# Nanobody substitutions against a Clostridium CheW-like domain

The target was a CheW-like domain-containing protein from an unclassified Clostridium.

Target sequence: METPYMLIYTGNLYFLIETDRIEAVVSRQKRMSGEVPVFLLDRLCGLTGDGENEYVLLLNAGDAKFGIAVEMAEGLLNVKDTDQLFLPEEVRCRANQYLEAAVPIDREECPAAYCVNVLELYKKAVETEPSYWM

Starting nanobody (VHH): QVQLQESGGGLVQAGGSLRLSCAKSGRGIIPLTVGWFRQAPGKEREFVAAIGLLNDKTNYADSVKGRFTILRDKGMNTAYLQMNSLEPEDTAVYYCAADTYRRLNIETFEFWGQGTQVTVSS

The site centred on target strand residues E23 to S27. Around them lay helical T19 and D20, loop residues I22, K30 and M32, and other strand residues including P4, M6, Y55, L58 and L76. Numbering runs sequentially along each chain, with no antibody scheme. All structures and binding effects here were computed, not measured, and could be mistaken.

Each design was compared with the parent sequence, the best one up to that point. Substitutions always refer to the nanobody.

## The CDR loops

The first design combined D56E in CDR2 with F109Y in CDR3. The starting nanobody had no reliable pose, so neither original residue had known partners. The short version for this pair: likely no change in predicted binding. The pose remained unresolved, and neither conservative substitution was kept.

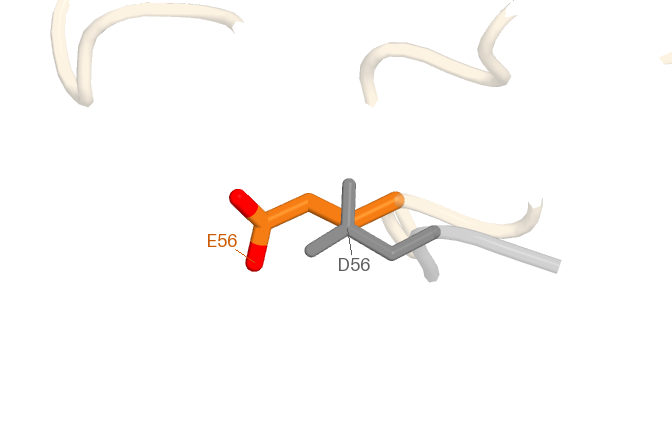
D56E, with no target residue near enough to draw; close-ups show old side chains in gray, new ones in orange and target residues in blue. Throughout, dashed lines are the polar contacts of just the one model drawn; the text goes by what most predictions agree on, which may be fewer bonds.

L53I replaced a CDR2 leucine whose contacts were likewise unknown. The predicted interaction gained strength over the parent sequence. I53 only grazed target L76, too little to explain the gain, though its β-branched shape may have steadied the loop. This design became the parent.

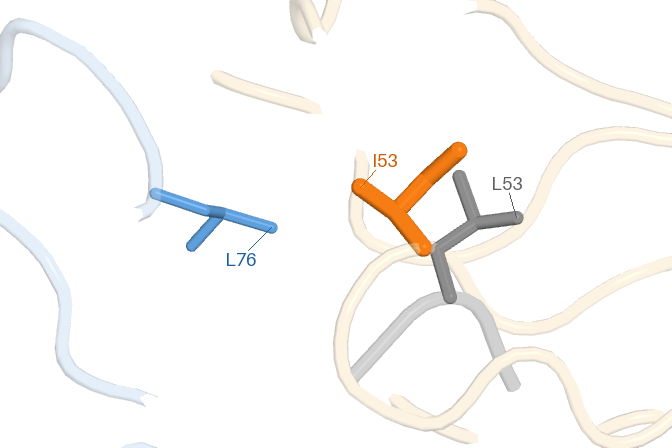
L53I beside target L76.

T100E, Y101W and R102N came together in CDR3. T100 had brushed target A24, V25, V26 and K30, and Y101 had rested on target A24. R102 had lain against target E23 and hydrogen-bonded to the backbone of T19 and I22. The takeaway: predicted binding improved, and all three were carried forward.

E100 formed a backbone hydrogen bond with target V25, packed against V26 and made a salt bridge to K30. W101 spread across target E23, A24, M32 and L58, and N102 paired backbones with target E23. In CDR1, I29 and L32 gained target Y55 and V25 respectively, while I30 left V25. Strand-like pairing, a complementary charge and a broader ring probably suited this edge, although this design could not separate their contributions.

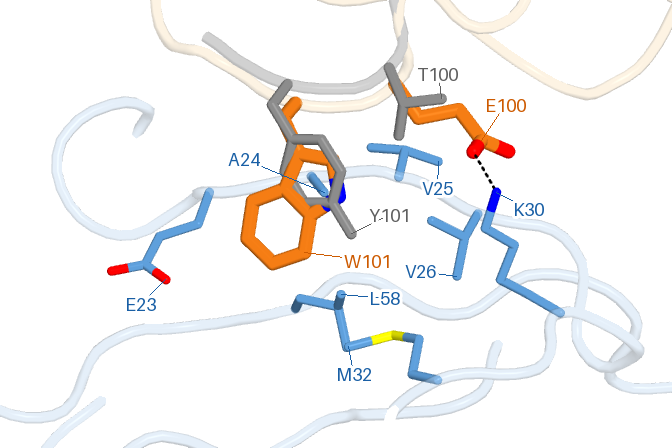
T100E and Y101W with target E23 to V26, K30, M32 and L58.

Next came G28S in CDR1 and L54G in CDR2. G28 had skimmed target Y55, while L54 had sat on target T19, I22 and L76. When both were introduced, modelled binding improved greatly, and this became the parent. S28 still skimmed Y55, and G54 only brushed target P4 and T19. However, I53 now packed on target T19 and L76, and I30 regained target V25 as I29 left Y55. Removing the leucine may have let its neighbour settle into the patch, though S28 could also have contributed.

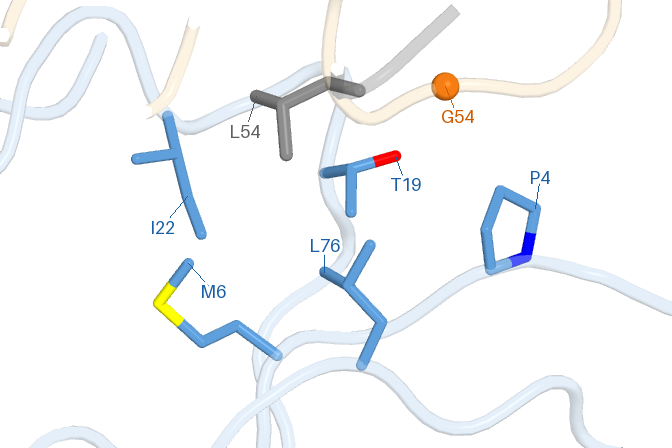
L54G with target P4, M6, T19, I22 and L76.

## CDR1 and CDR3 near target V25 and K30

P31F was paired with E100T. P31 had no stable partner, whereas E100 engaged target V25, V26 and K30. The short version: binding was predicted to be much worse. F31 found no partner, and T100 kept only the V25 backbone bond. The pose moved, with I30 trading target V25 for M6, L32 leaving V25 and I53 leaving T19. Backbone hydrogen bonds from N102 to target T19 and I22 evidently did not compensate.

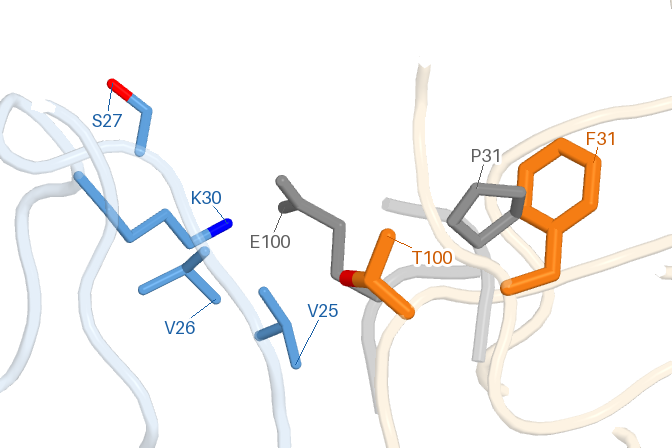
E100T and P31F, with target V25, V26, S27 and K30.

Another design added I106P to P31F and E100T. Like P31, I106 had made no lasting contact, while E100 had bridged to target K30. The modelled interaction lost a great deal of strength. Neither F31 nor P106 engaged the target, the salt bridge disappeared and the pose shifted again. The proline offered no apparent rescue.

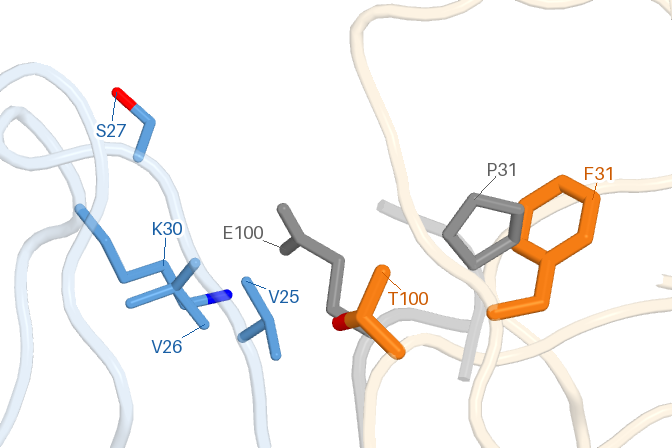
E100T and P31F from the design with I106P, near target V25 to S27 and K30.

E100T was then made alone, replacing the glutamate that met target V25, V26 and K30. The takeaway: predicted binding deteriorated sharply. T100 retained the backbone bond but lost V26 and K30, and nanobody E110 also lost its salt bridge to K30. N102 gained contacts with target I22 and E23. Short, neutral threonine presumably could not replace glutamate's reach and charge, and this substitution sufficed for a large loss.

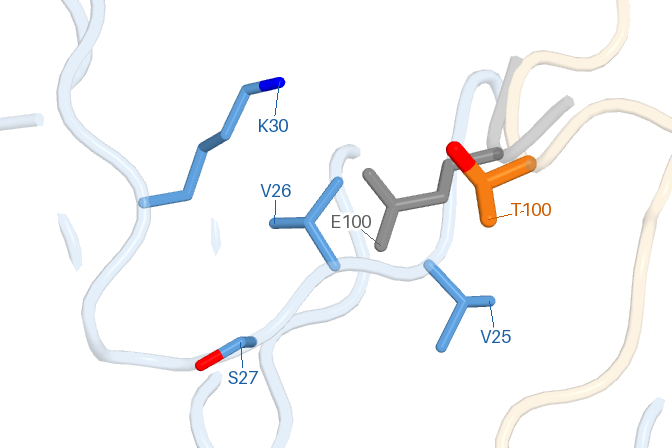
E100T with target V25, V26, S27 and K30.

## CDR2 and its neighbours around target T19, I22 and L76

I53Q was combined with R103F. I53 had packed on target T19, I22 and L76, while R103 had no consistent contact. With these in the parent sequence, predicted binding declined steeply, and no dependable pose remained. A polar amide probably suited this largely hydrophobic patch poorly, but F103 may have shared responsibility.

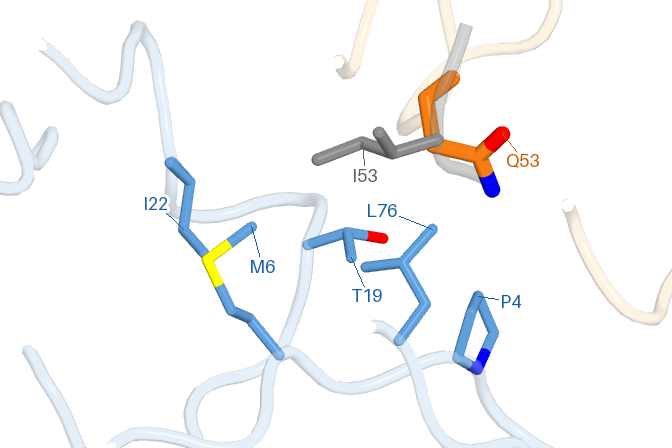
I53Q with target P4, M6, T19, I22 and L76.

I53V, G54L and R103D followed. I53 had occupied that same patch, G54 had brushed target P4 and T19, and R103 had no regular partner. The short version: predicted binding was far weaker. L54 took over target T19, I22 and L76, leaving V53 only grazing L76, and D103 stayed unengaged. Nanobody N55 lost target P4, while framework K74 and M76 lost their backbone bond to L76 and packing on M6, respectively. Filling the patch from position 54 seemed to disturb the surrounding fit, though no substitution was isolated.

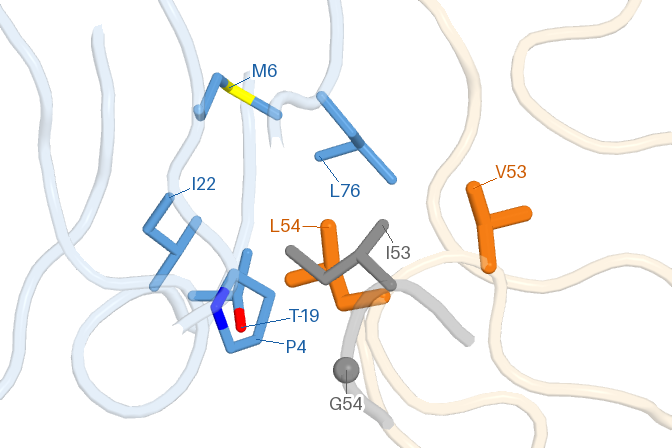
G54L and I53V with target P4, M6, T19, I22 and L76.

E100T came next with W101R. E100 had held target V25, V26 and K30, and W101 had covered target E23, A24, M32 and L58. The computed interaction weakened greatly. T100 kept only its backbone bond, and R101 merely skimmed E23 and A24. CDR1 contacts rearranged, and CDR2 lost packing on target T19 and P4. Arginine probably could not replace the broad indole surface, but E100T was already costly alone.

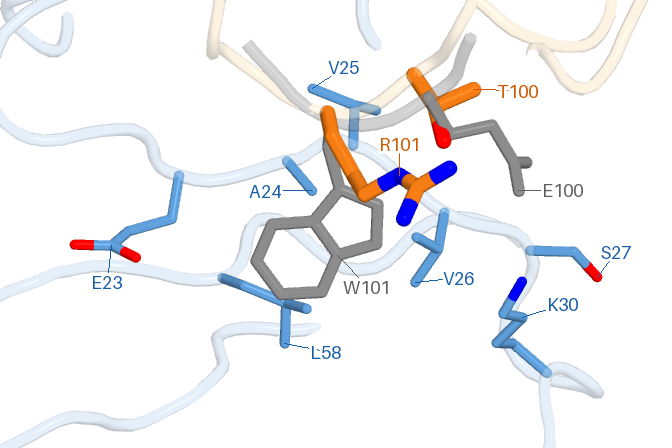
E100T and W101R with target E23 to S27, K30 and L58.

R27Y and I53R replaced a CDR1 arginine whose backbone hydrogen-bonded to target Y55, and the isoleucine on target T19, I22 and L76. The takeaway: modelled binding fell heavily. The variant could not be placed reliably. Tyrosine could in principle preserve a backbone bond, so a long, charged side chain in the hydrophobic patch was the likelier, unproven cause.

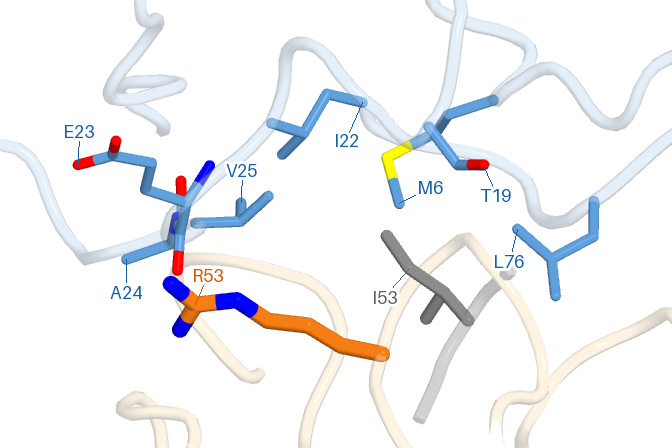
I53R, overlaid on the parent's pose, with target M6, T19, I22 to V25 and L76.

G54Y and R103F altered the glycine near target P4 and T19 and an arginine without lasting contacts. When they were introduced, expected binding dropped sharply, and the pose became uncertain. Tyrosine may have crowded I53, as leucine seemed to. However, both designs containing F103 lacked a reliable pose, so that substitution remained suspect too.

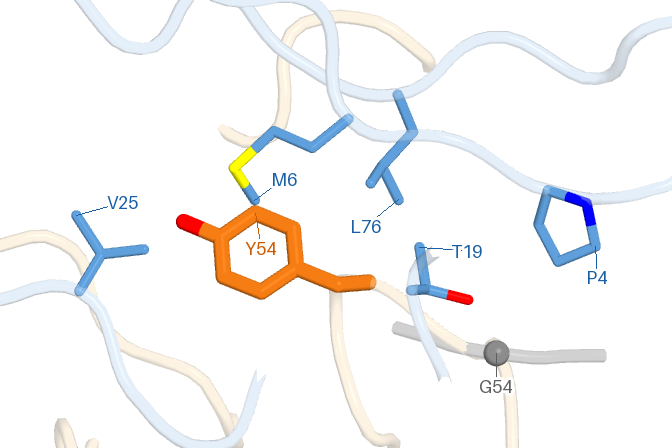
G54Y, overlaid on the parent's pose, with target P4, M6, T19, V25 and L76.

## CDR1 and CDR3 along the target strand

I29T joined P31F and E100T. Neither I29 nor P31 had a stable contact, while E100 met target V25, V26 and K30. The short version: binding was expected to be much poorer. T29 and F31 stayed unengaged, and T100 kept only the V25 bond. Nanobody I53, N55 and K74 also lost contacts. The missing glutamate could have accounted for the decline.

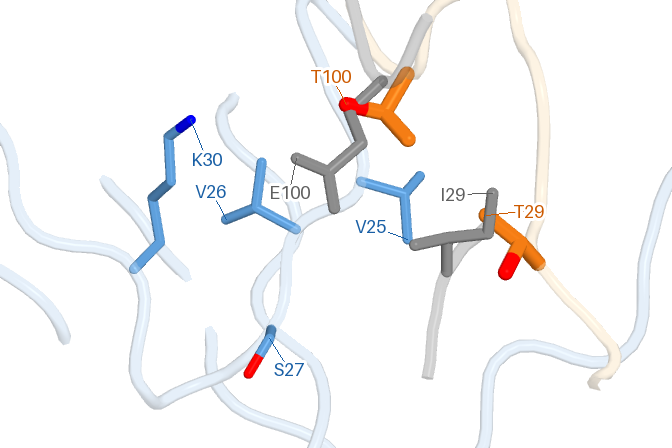
E100T and I29T, with target V25, V26, S27 and K30.

L32G alone removed the CDR1 side chain resting on target A24 and V25. The predicted interaction lost much of its strength, and no trustworthy pose emerged. Glycine probably left that hydrophobic surface uncovered and may have loosened the loop.

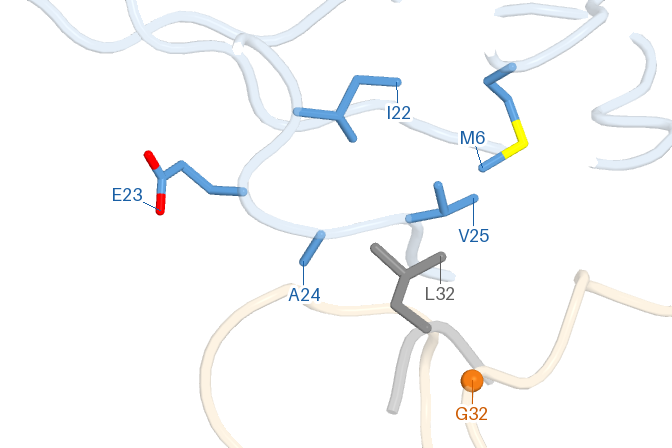
L32G with target M6 and I22 to V25.

I29T and E100T were next combined with R103K. Of the old residues, only E100 had steady partners: target V25, V26 and K30. The takeaway: computed binding worsened substantially. T29 grazed target Y55, K103 found no partner and T100 only brushed target E23 to V26. Both glutamate bridges to K30 were gone, which probably outweighed the minor gains.

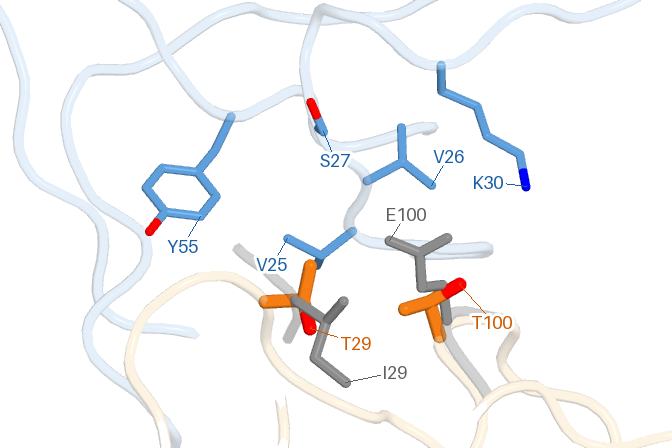
E100T and I29T with target V25 to S27, K30 and Y55.

L32W and N55M replaced residues lying on target A24 and V25, and on target P4, respectively. With both introduced, predicted binding declined greatly, leaving no credible pose. Given the glycine result, position 32 may have needed a medium-sized side chain, although M55 was not tested separately.

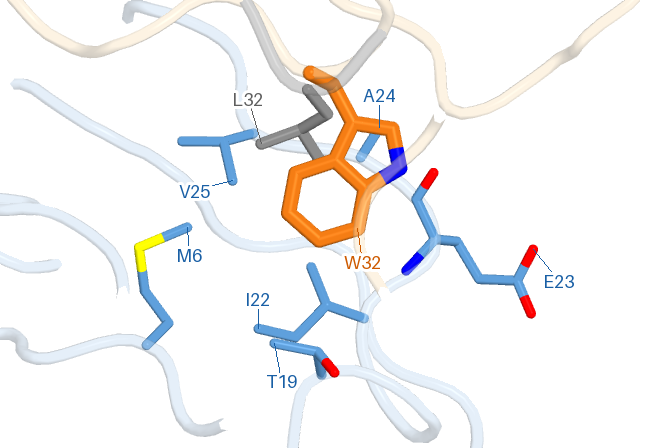
L32W with target M6, T19 and I22 to V25.

E100T was also made with L104P and I106P. E100 had engaged target V25, V26 and K30, while L104 and I106 had no persistent contacts. The short version: modelled binding was far worse. The prolines gained no partners, and T100 only skimmed target E23 to V26. They may have distorted CDR3, but their effect could not be separated from losing the glutamate.

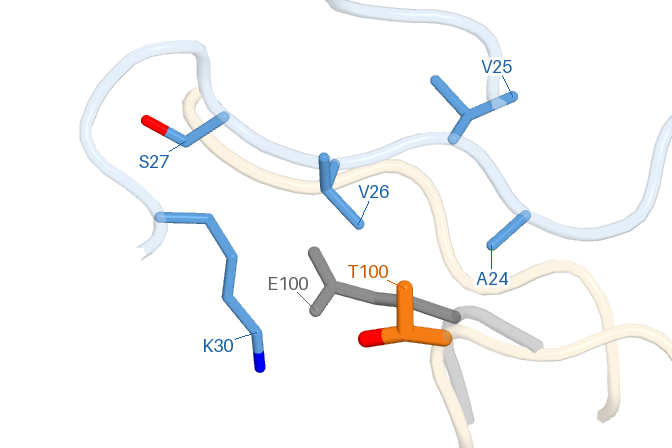
E100T with target A24 to S27 and K30.

## What the target favored

The best design was the fourth, carrying G28S, L53I, L54G, T100E, Y101W and R102N. It had a confidently modelled interface and far better predicted binding than the start.

Final sequence: QVQLQESGGGLVQAGGSLRLSCAKSGRSIIPLTVGWFRQAPGKEREFVAAIGIGNDKTNYADSVKGRFTILRDKGMNTAYLQMNSLEPEDTAVYYCAADEWNRLNIETFEFWGQGTQVTVSS

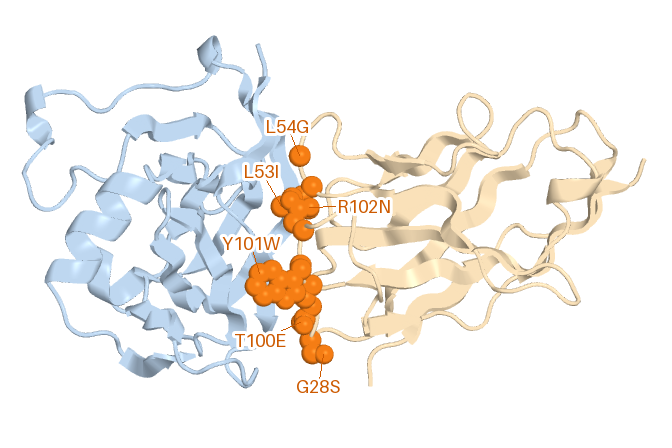
The final complex, with the target pale blue, the nanobody pale orange and substituted side chains as orange spheres.

The predictions favored a CDR3 that paired backbones with target E23 and V25 through N102 and E100. Glutamate at 100 had the clearest support, joining nanobody E110 at target K30. A broad aromatic at 101 appeared to suit the surface around target M32 and L58.

They also favored medium-sized aliphatic side chains: I30 and L32 over target V25, and I53 on target T19, I22 and L76, with glycine at 54 apparently leaving it room. Nanobody R27, N55, K74 and M76 completed the interface at target Y55, P4, L76 and M6.

The predictions argued most directly against threonine at 100 and glycine at 32. On evidence from combined substitutions only, they also disfavored tryptophan at 32, polar or charged residues at 53, bulk at 54 and phenylalanine at 103.